A phenylalanine in the C-terminal tail was the most distinctive residue of the site on this target, a DUF2218 domain-containing protein from Maritalea. The starting nanobody lay against that tail and across the neighboring strands. All structures and binding outcomes described here came from computation, not measurement.

Target: MKRSTAIFKTEKGERYLGQLVKHFAHKIDAAYEGDKGYIKFEFGTVNLNADHQGLNMLIDALDQEALDRTKKVTENHLVRFAFREELESLDWEDFSFNA

Starting nanobody: QVQLQESGGGLVQAGGSLRLSCVASGRPISKDVMVWFRQAPGKERKFVAAILMRRKNYAESVKGRFTISRDNAKNTVHLQMNSLKPEDTAVYYCHSFRSGMVWSYWGKGTQVTVSS

Backbone model:
Amino acid sequence: MKRSTAIFKTEKGERYLGQLVKHFAHKIDAAYEGDKGYIKFEFGTVNLNADHQGLNMLIDALDQEALDRTKKVTENHLVRFAFREELESLDWEDFSFNA
Amino acid sequence: QVQLQESGGGLVQAGGSLRLSCVASGRPISKDVMVWFRQAPGKERKFVAAILMRRKNYAESVKGRFTISRDNAKNTVHLQMNSLKPEDTAVYYCHSFRSGMVWSYWGKGTQVTVSS
């Protein structure tokens, strides 16, 4: 399993969480409850948590290609939704365990 | 529903040590990926260390100084922080997730301040 994390620093974390989940929920398994959410893409899962620091994102994917695809789709939509905050990209931080 | 509570933060001089604890409730954490993150004021949240079963991973900036461990009997994860530096100053957050599950959980954080 390949994993990565990022935070979008914002005071509107819960708003973006809901917007992101609602965008995908018509097509795939995605849901949110208050300040927590998830999006279960075919290629990877995004866990979403909003707090006072912003919107925390964690990706759990099967391999590197799936991880990169999940990063791109998540980042691209968030950048589009957060255009007024001038978000250009996320700083993804990868981590994994040895078998 | 999992709840995480961090403790053990505080003010310490450079070169000192602290031991953080993260107590979980709601389910056993023995099969969870448990992660410590930290966030300095005005900065992005950064990975520090993770544990899954007996496997551990550390950010390069903390290798050899920090040790993550888990006590399944107390449903607790620890972060032993040695040789602390001013750049280690941050709020430290505990995070819990499990592959195949869709929810993950964050603690509220504990402040660590390292003075010169």

Numbering was sequential along each chain. Every replacement was in the binder, and each candidate was built on and compared with the incumbent, the best design up to then.

## Candidate 1

L52E/H95F altered a CDR2 leucine touching target Phe97 and a CDR3 histidine touching target Leu58. Predicted affinity rose, and this became the incumbent. Both contacts persisted, and Glu52 added a salt bridge to target Arg3. Charge pairing and a more hydrophobic partner for Leu58 may each have helped.

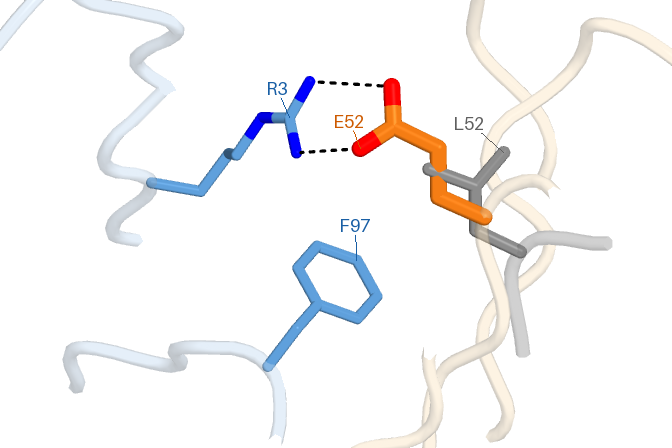
L52E beside target Arg3 and Phe97, with the old side chain gray, the new one orange and target residues blue. In every panel, a dashed line is a polar contact in that particular model; the discussion ignores those that don't recur across predictions.

## Candidate 2

In K56I/F97V, the CDR2 lysine had grazed target Phe97, while the CDR3 phenylalanine had rested against target Arg3, Leu58, Asp60 and Phe95. The predicted effect was strongly negative. Ile56 made a backbone hydrogen bond with target Asn98, but Val97 only brushed target Asn47, probably being too small to replace the ring.

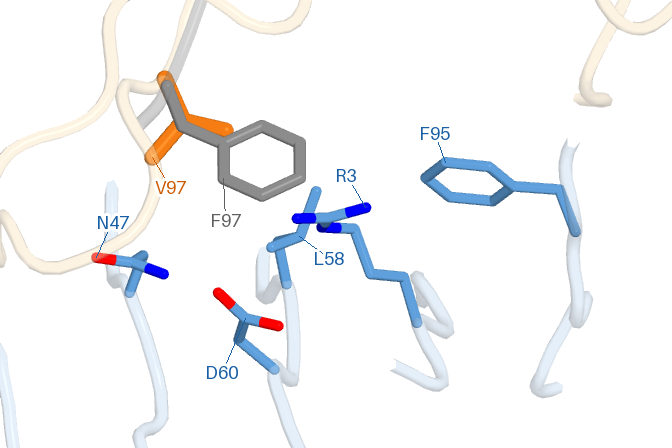
F97V with target Arg3, Asn47, Leu58, Asp60 and Phe95.

## Candidate 3

M101K/V102L/S104N reworked CDR3. Met101 had skimmed target Asn47, Val102 had touched target Tyr38, and Ser104 had met target Asn47 and hydrogen-bonded to Lys36 and Asn49. The candidate was expected to be a stronger binder and became the incumbent. In a shifted pose, Lys101 stayed peripheral, Leu102 spread across target Tyr32, Lys36, Gly37 and Tyr38, and Asn104 added a hydrogen bond to the target Leu48 backbone. Wider nonpolar coverage and the extra bond were plausible contributors.

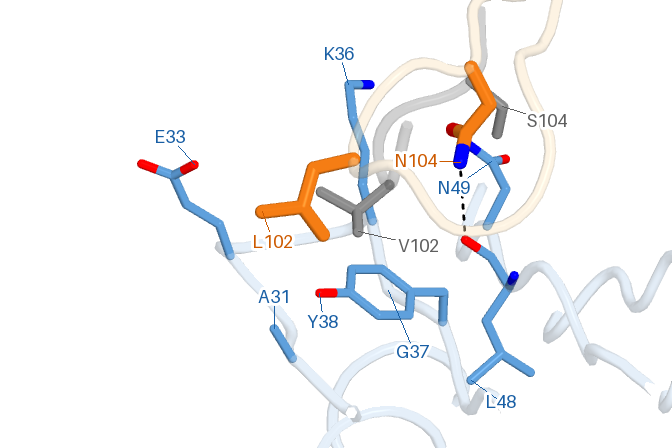
V102L/S104N near target Lys36, Tyr38, Leu48 and Asn49, with the old binder laid onto the new pose.

## Candidate 4

A50N/Y58F/S99P replaced Ala50, against target Phe95; Tyr58, grazing target Asn98; and Ser99, hydrogen-bonded to target Asp60. Predicted affinity fell sharply. Asn50 met target Phe97, binder Phe58 had no steady partner, and Pro99 touched Asp60 without bonding to it. Losing the hydroxyl and placing an amide beside aromatic rings could both have been costly.

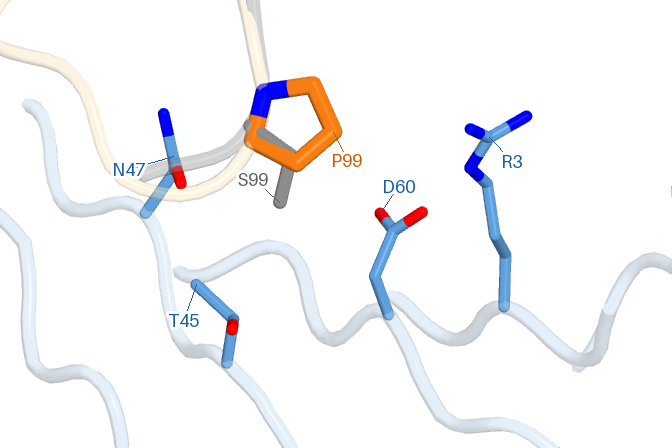
S99P with target Arg3, Thr45, Asn47 and Asp60.

## Candidate 5

V33H/L102V changed the CDR1 valine next to target Arg3 and the leucine covering target Tyr32 and Lys36 through Tyr38. The pair was predicted to be very harmful. His33 hydrogen-bonded to Arg3, but Val102 reached only Tyr38, suggesting that lost coverage outweighed the new bond.

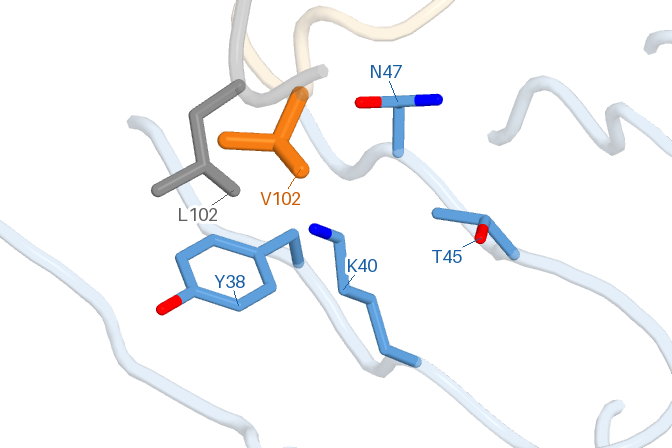
L102V near target Tyr38, Lys40 and Asn47, with the old binder laid onto the new pose.

## Candidate 6

S99I alone removed the hydroxyl bonded to target Asp60. A weaker binder was expected. Ile99 lay against target Thr45 and Asp60, and binder Asn104 lost its bonds to target Lys36 and Asn49. The carboxylate apparently preferred a hydrogen-bond donor to hydrocarbon.

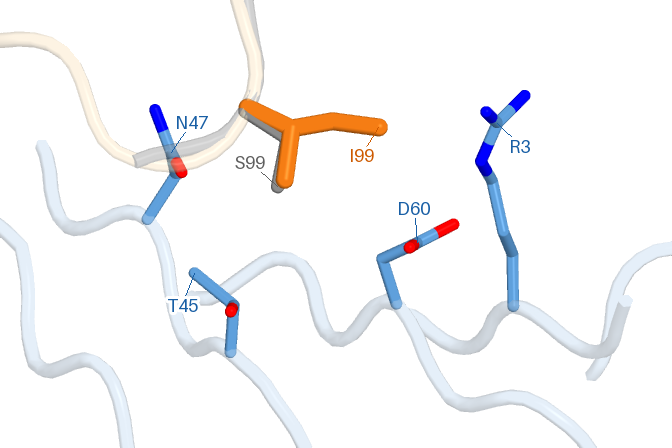
S99I with target Arg3, Thr45, Asn47 and Asp60.

## Candidate 7

A50P replaced the CDR2 alanine resting on target Phe95. The predicted effect was large and negative. Pro50 touched both target Phe95 and Phe97, although some contacts elsewhere disappeared. Proline, which is rigid and lacks a backbone NH, may have distorted the binder's strand.

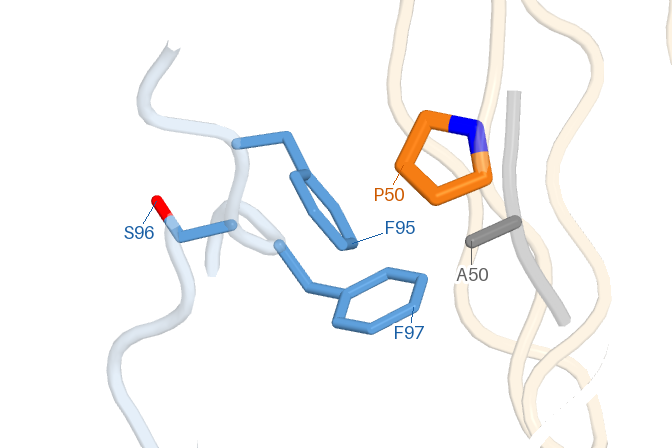
A50P with target Phe95, Ser96 and Phe97.

## Candidate 8

In R55Q/F95D, Arg55 had lacked a steady partner, and binder Phe95 had leaned on target Leu58. Predicted affinity dropped steeply. The complex could not be modelled reliably, so new contacts were unknown. Burying a charge against leucine was a likely penalty.

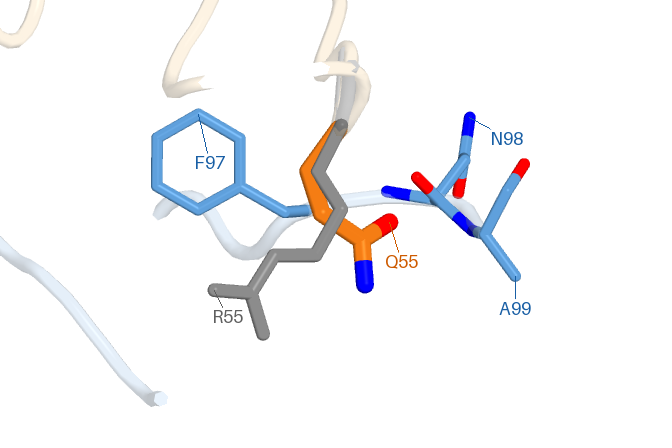
R55Q near target Phe97, Asn98 and Ala99, with the variant laid onto the earlier design's pose.

## Candidate 9

V33S/R55H/F97T changed Val33, beside target Arg3; the unengaged Arg55; and binder Phe97, against target Asn47 and Leu58. This was expected to be a much weaker binder. Ser33 hydrogen-bonded to Arg3, His55 met target Phe97, and Thr97 bonded to Asn47 but left Leu58. The new polar contacts apparently could not compensate for the missing ring.

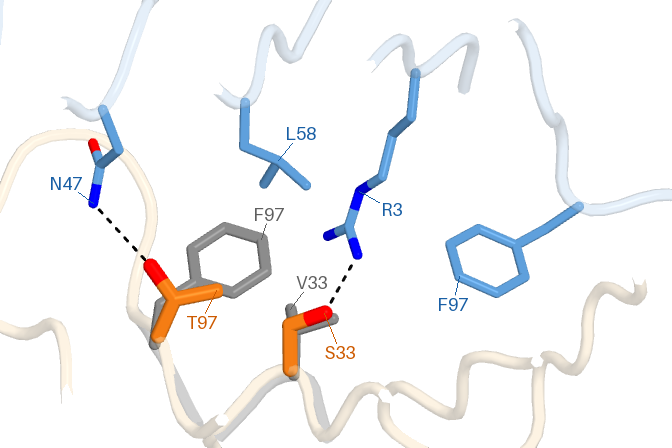
F97T/V33S with target Arg3, Asn47, Leu58 and Phe97.

## Candidate 10

F95Y/G100T/N104I altered binder Phe95, on target Leu58; Gly100, backbone-bonded to target Asn47; and Asn104, bonded to target Lys36, Leu48 and Asn49. Predicted affinity fell substantially. The pose moved, leaving Tyr95 grazing target Thr5 and Thr100 disengaged. Ile104 lay against target Asn47 and Asn56 through Leu58, with a backbone bond to Asn49. Disruption of the CDR3 hydrogen-bond network was one possible cause.

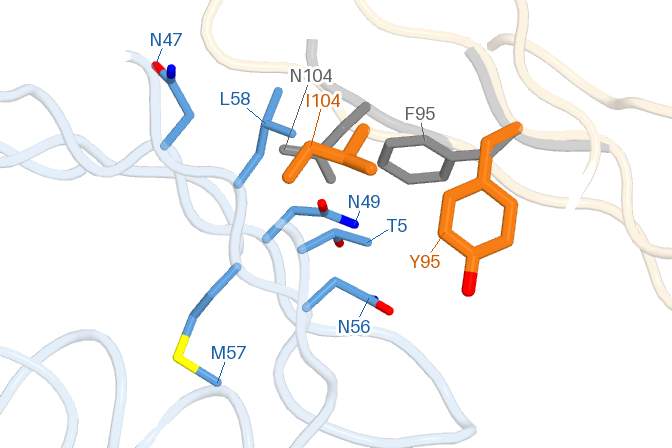
N104I/F95Y near target Thr5, Asn47, Asn49 and Leu58, with the old binder laid onto the new pose.

## Candidate 11

A50F/R98Q/G100Q replaced Ala50, on target Phe95, along with Arg98 and Gly100, which respectively brushed and backbone-bonded to target Asn47. The combination was predicted to be highly harmful. Phe50 spanned target Phe95 through Phe97, Gln98 remained marginal, and Gln100 traded the backbone bond for contact with target Lys40 and Thr45. Bulk at two formerly small positions may have crowded the interface.

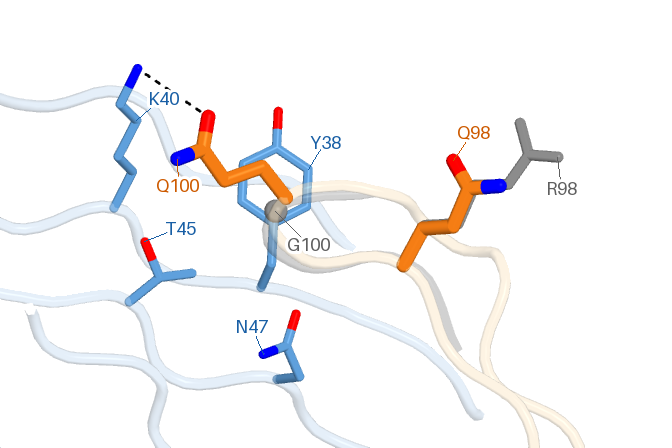
G100Q/R98Q with target Tyr38, Lys40, Thr45 and Asn47.

## Candidate 12

N57A shortened a CDR2 residue touching target Phe95, Ser96 and Phe97. The predicted effect was positive, making this the incumbent. Ala57 kept both aromatic neighbors, and binder Phe95 gained contact with target Asn49. A methyl group probably suited the rings better than a partly buried amide.

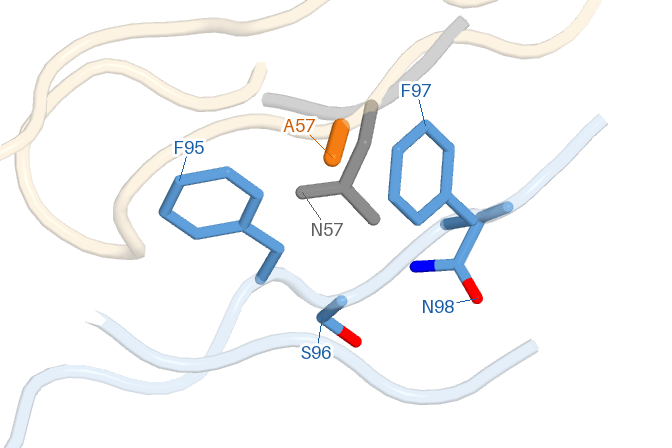
N57A with target Phe95, Ser96, Phe97 and Asn98.

## Candidate 13

A57I/F97D/L102Y changed Ala57, against target Phe95 and Phe97; binder Phe97, against target Asn47 and Leu58; and Leu102, against target Tyr32, Gly37 and Tyr38. A far weaker binder was expected. Ile57 met target Ser96 and Phe97, Tyr102 met target Tyr38 and Lys40, and Asp97 sat near target Asp60. Repulsion between the aspartates probably contributed.

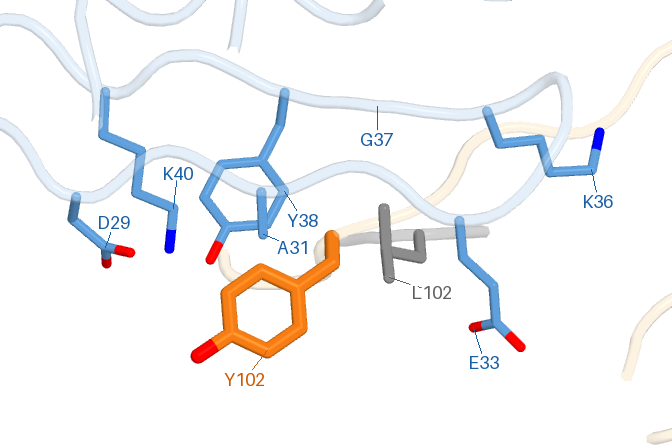
L102Y near target Glu33, Lys36, Tyr38 and Lys40.

## Candidate 14

A57L/L102N/Y105V again changed Ala57, at the target's tail phenylalanines, and Leu102, at its tyrosines, together with Tyr105, which touched target Lys36. Predicted affinity declined markedly. Leu57 added target Ser96, but Asn102 retained only Tyr38 and Val105 lost steady contact. The framework salt bridge from Arg45 to target Asp51 also vanished, leaving several possible causes.

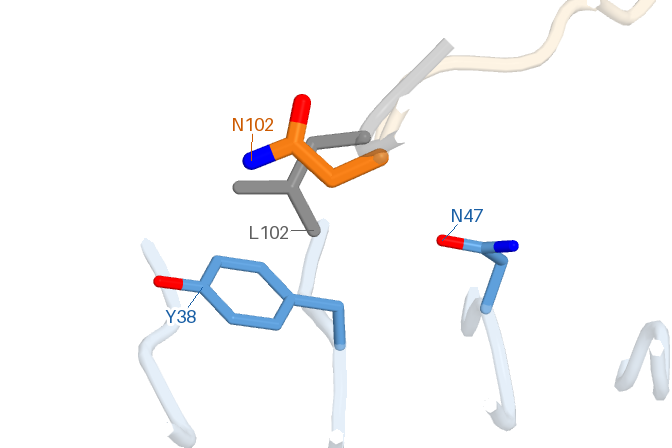
L102N near target Tyr38 and Asn47, with the old binder laid onto the new pose.

## Candidate 15

A57L/Y58F/L102K altered the same alanine and leucine, plus the unengaged Tyr58. The predicted effect was strongly negative. Binder Phe58 stayed free, and Lys102 touched target Tyr38 and backbone-bonded to Asn47 but missed Tyr32 and Gly37. As in the previous Leu57 candidate, binder Ala50 lost target Phe95, hinting that leucine displaced the tail.

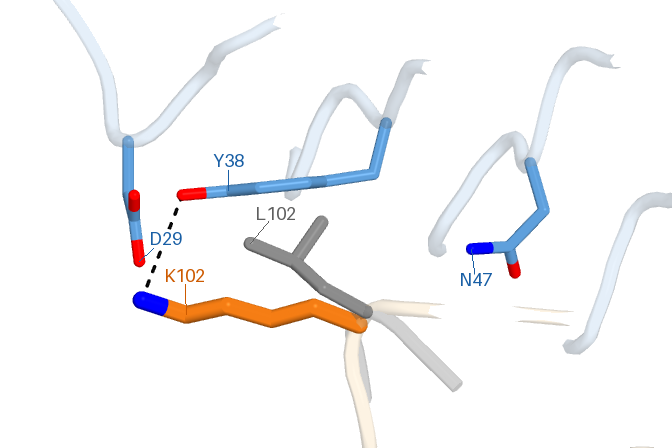
L102K near target Asp29, Tyr38 and Asn47, with the old binder laid onto the new pose.

## Candidate 16

K101P replaced a lysine that only skimmed target Gly37, Tyr38 and Asn47. It was predicted to be very harmful. Pro101 rested on Tyr38, but neighboring Gly100 lost its backbone bond to Asn47, suggesting that proline constrained the loop unfavorably.

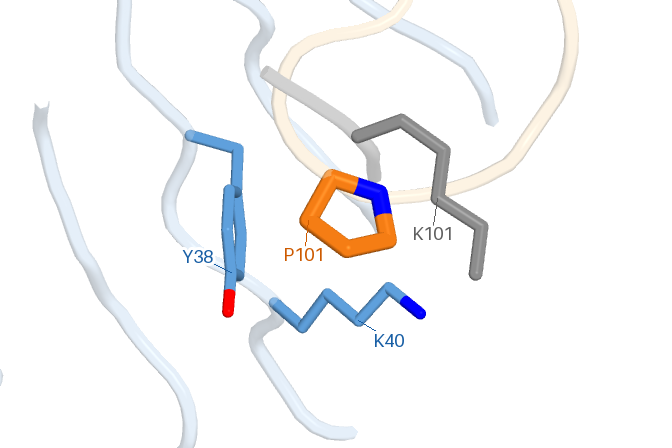
K101P with target Tyr38 and Lys40.

## Candidate 17

Y58W/F97V/G100N changed the free Tyr58; binder Phe97, on target Asn47 and Leu58; and Gly100, bonded to target Asn47. Predicted affinity fell. Trp58 grazed target Asn98, while Asn100 kept the backbone bond, touched target Lys40 and bonded to Thr45. Val97 retained only Asn47, and binder Phe95 also left Leu58, so uncovering that leucine was a likely cost.

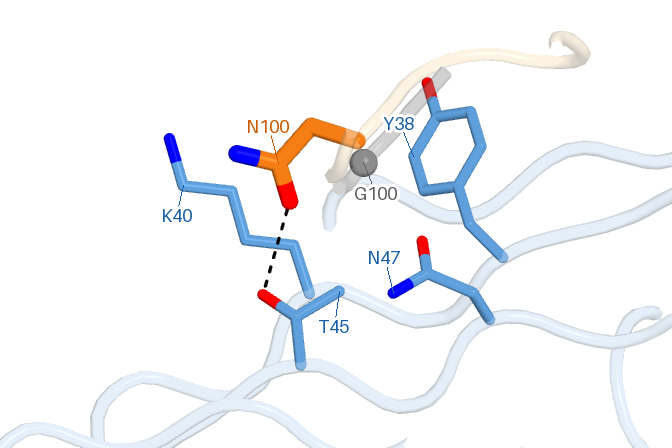
G100N with target Tyr38, Lys40, Thr45 and Asn47.

## Final design

Candidate 12, carrying L52E/N57A/H95F/M101K/V102L/S104N, was the best overall. It was predicted to bind far more strongly than the starting nanobody, with a confidently modelled interface.

Final nanobody: QVQLQESGGGLVQAGGSLRLSCVASGRPISKDVMVWFRQAPGKERKFVAAIEMRRKAYAESVKGRFTISRDNAKNTVHLQMNSLKPEDTAVYYCFSFRSGKLWNYWGKGTQVTVSS

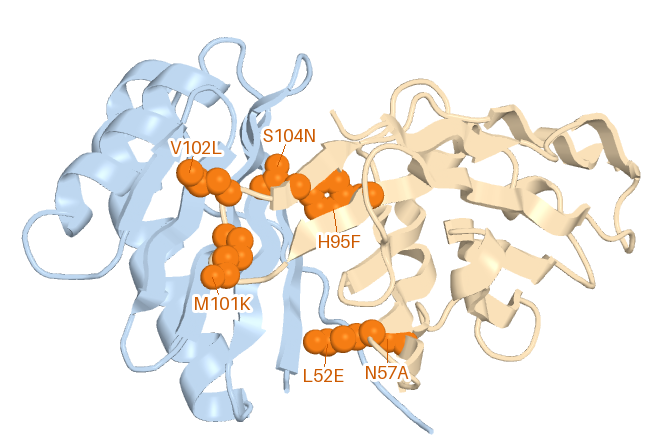
The final complex, with the target pale blue, the binder pale orange and side chains differing from the start as orange spheres.

## What the predictions favored

At the target's tail, the predictions favored alanine at binder positions 50 and 57 against target Phe95 and Phe97, with Glu52 pairing with target Arg3. On the strands, they favored binder phenylalanines at 95 and 97 over target Leu58, and Leu102 across target Tyr32, Gly37 and Tyr38. Polar anchoring came from Ser99 to target Asp60, the Gly100 backbone to target Asn47, and Asn104 to target Lys36, Leu48 and Asn49. Framework Arg45 and Lys46 paired with target Asp51 and Asp91.

Single replacements argued against proline at binder positions 50 and 101, and isoleucine at 99. Combined replacements, which could not isolate a cause, argued against bulk at 50 and 57, aspartate at 95, small or acidic residues at 97, and giving up leucine at 102.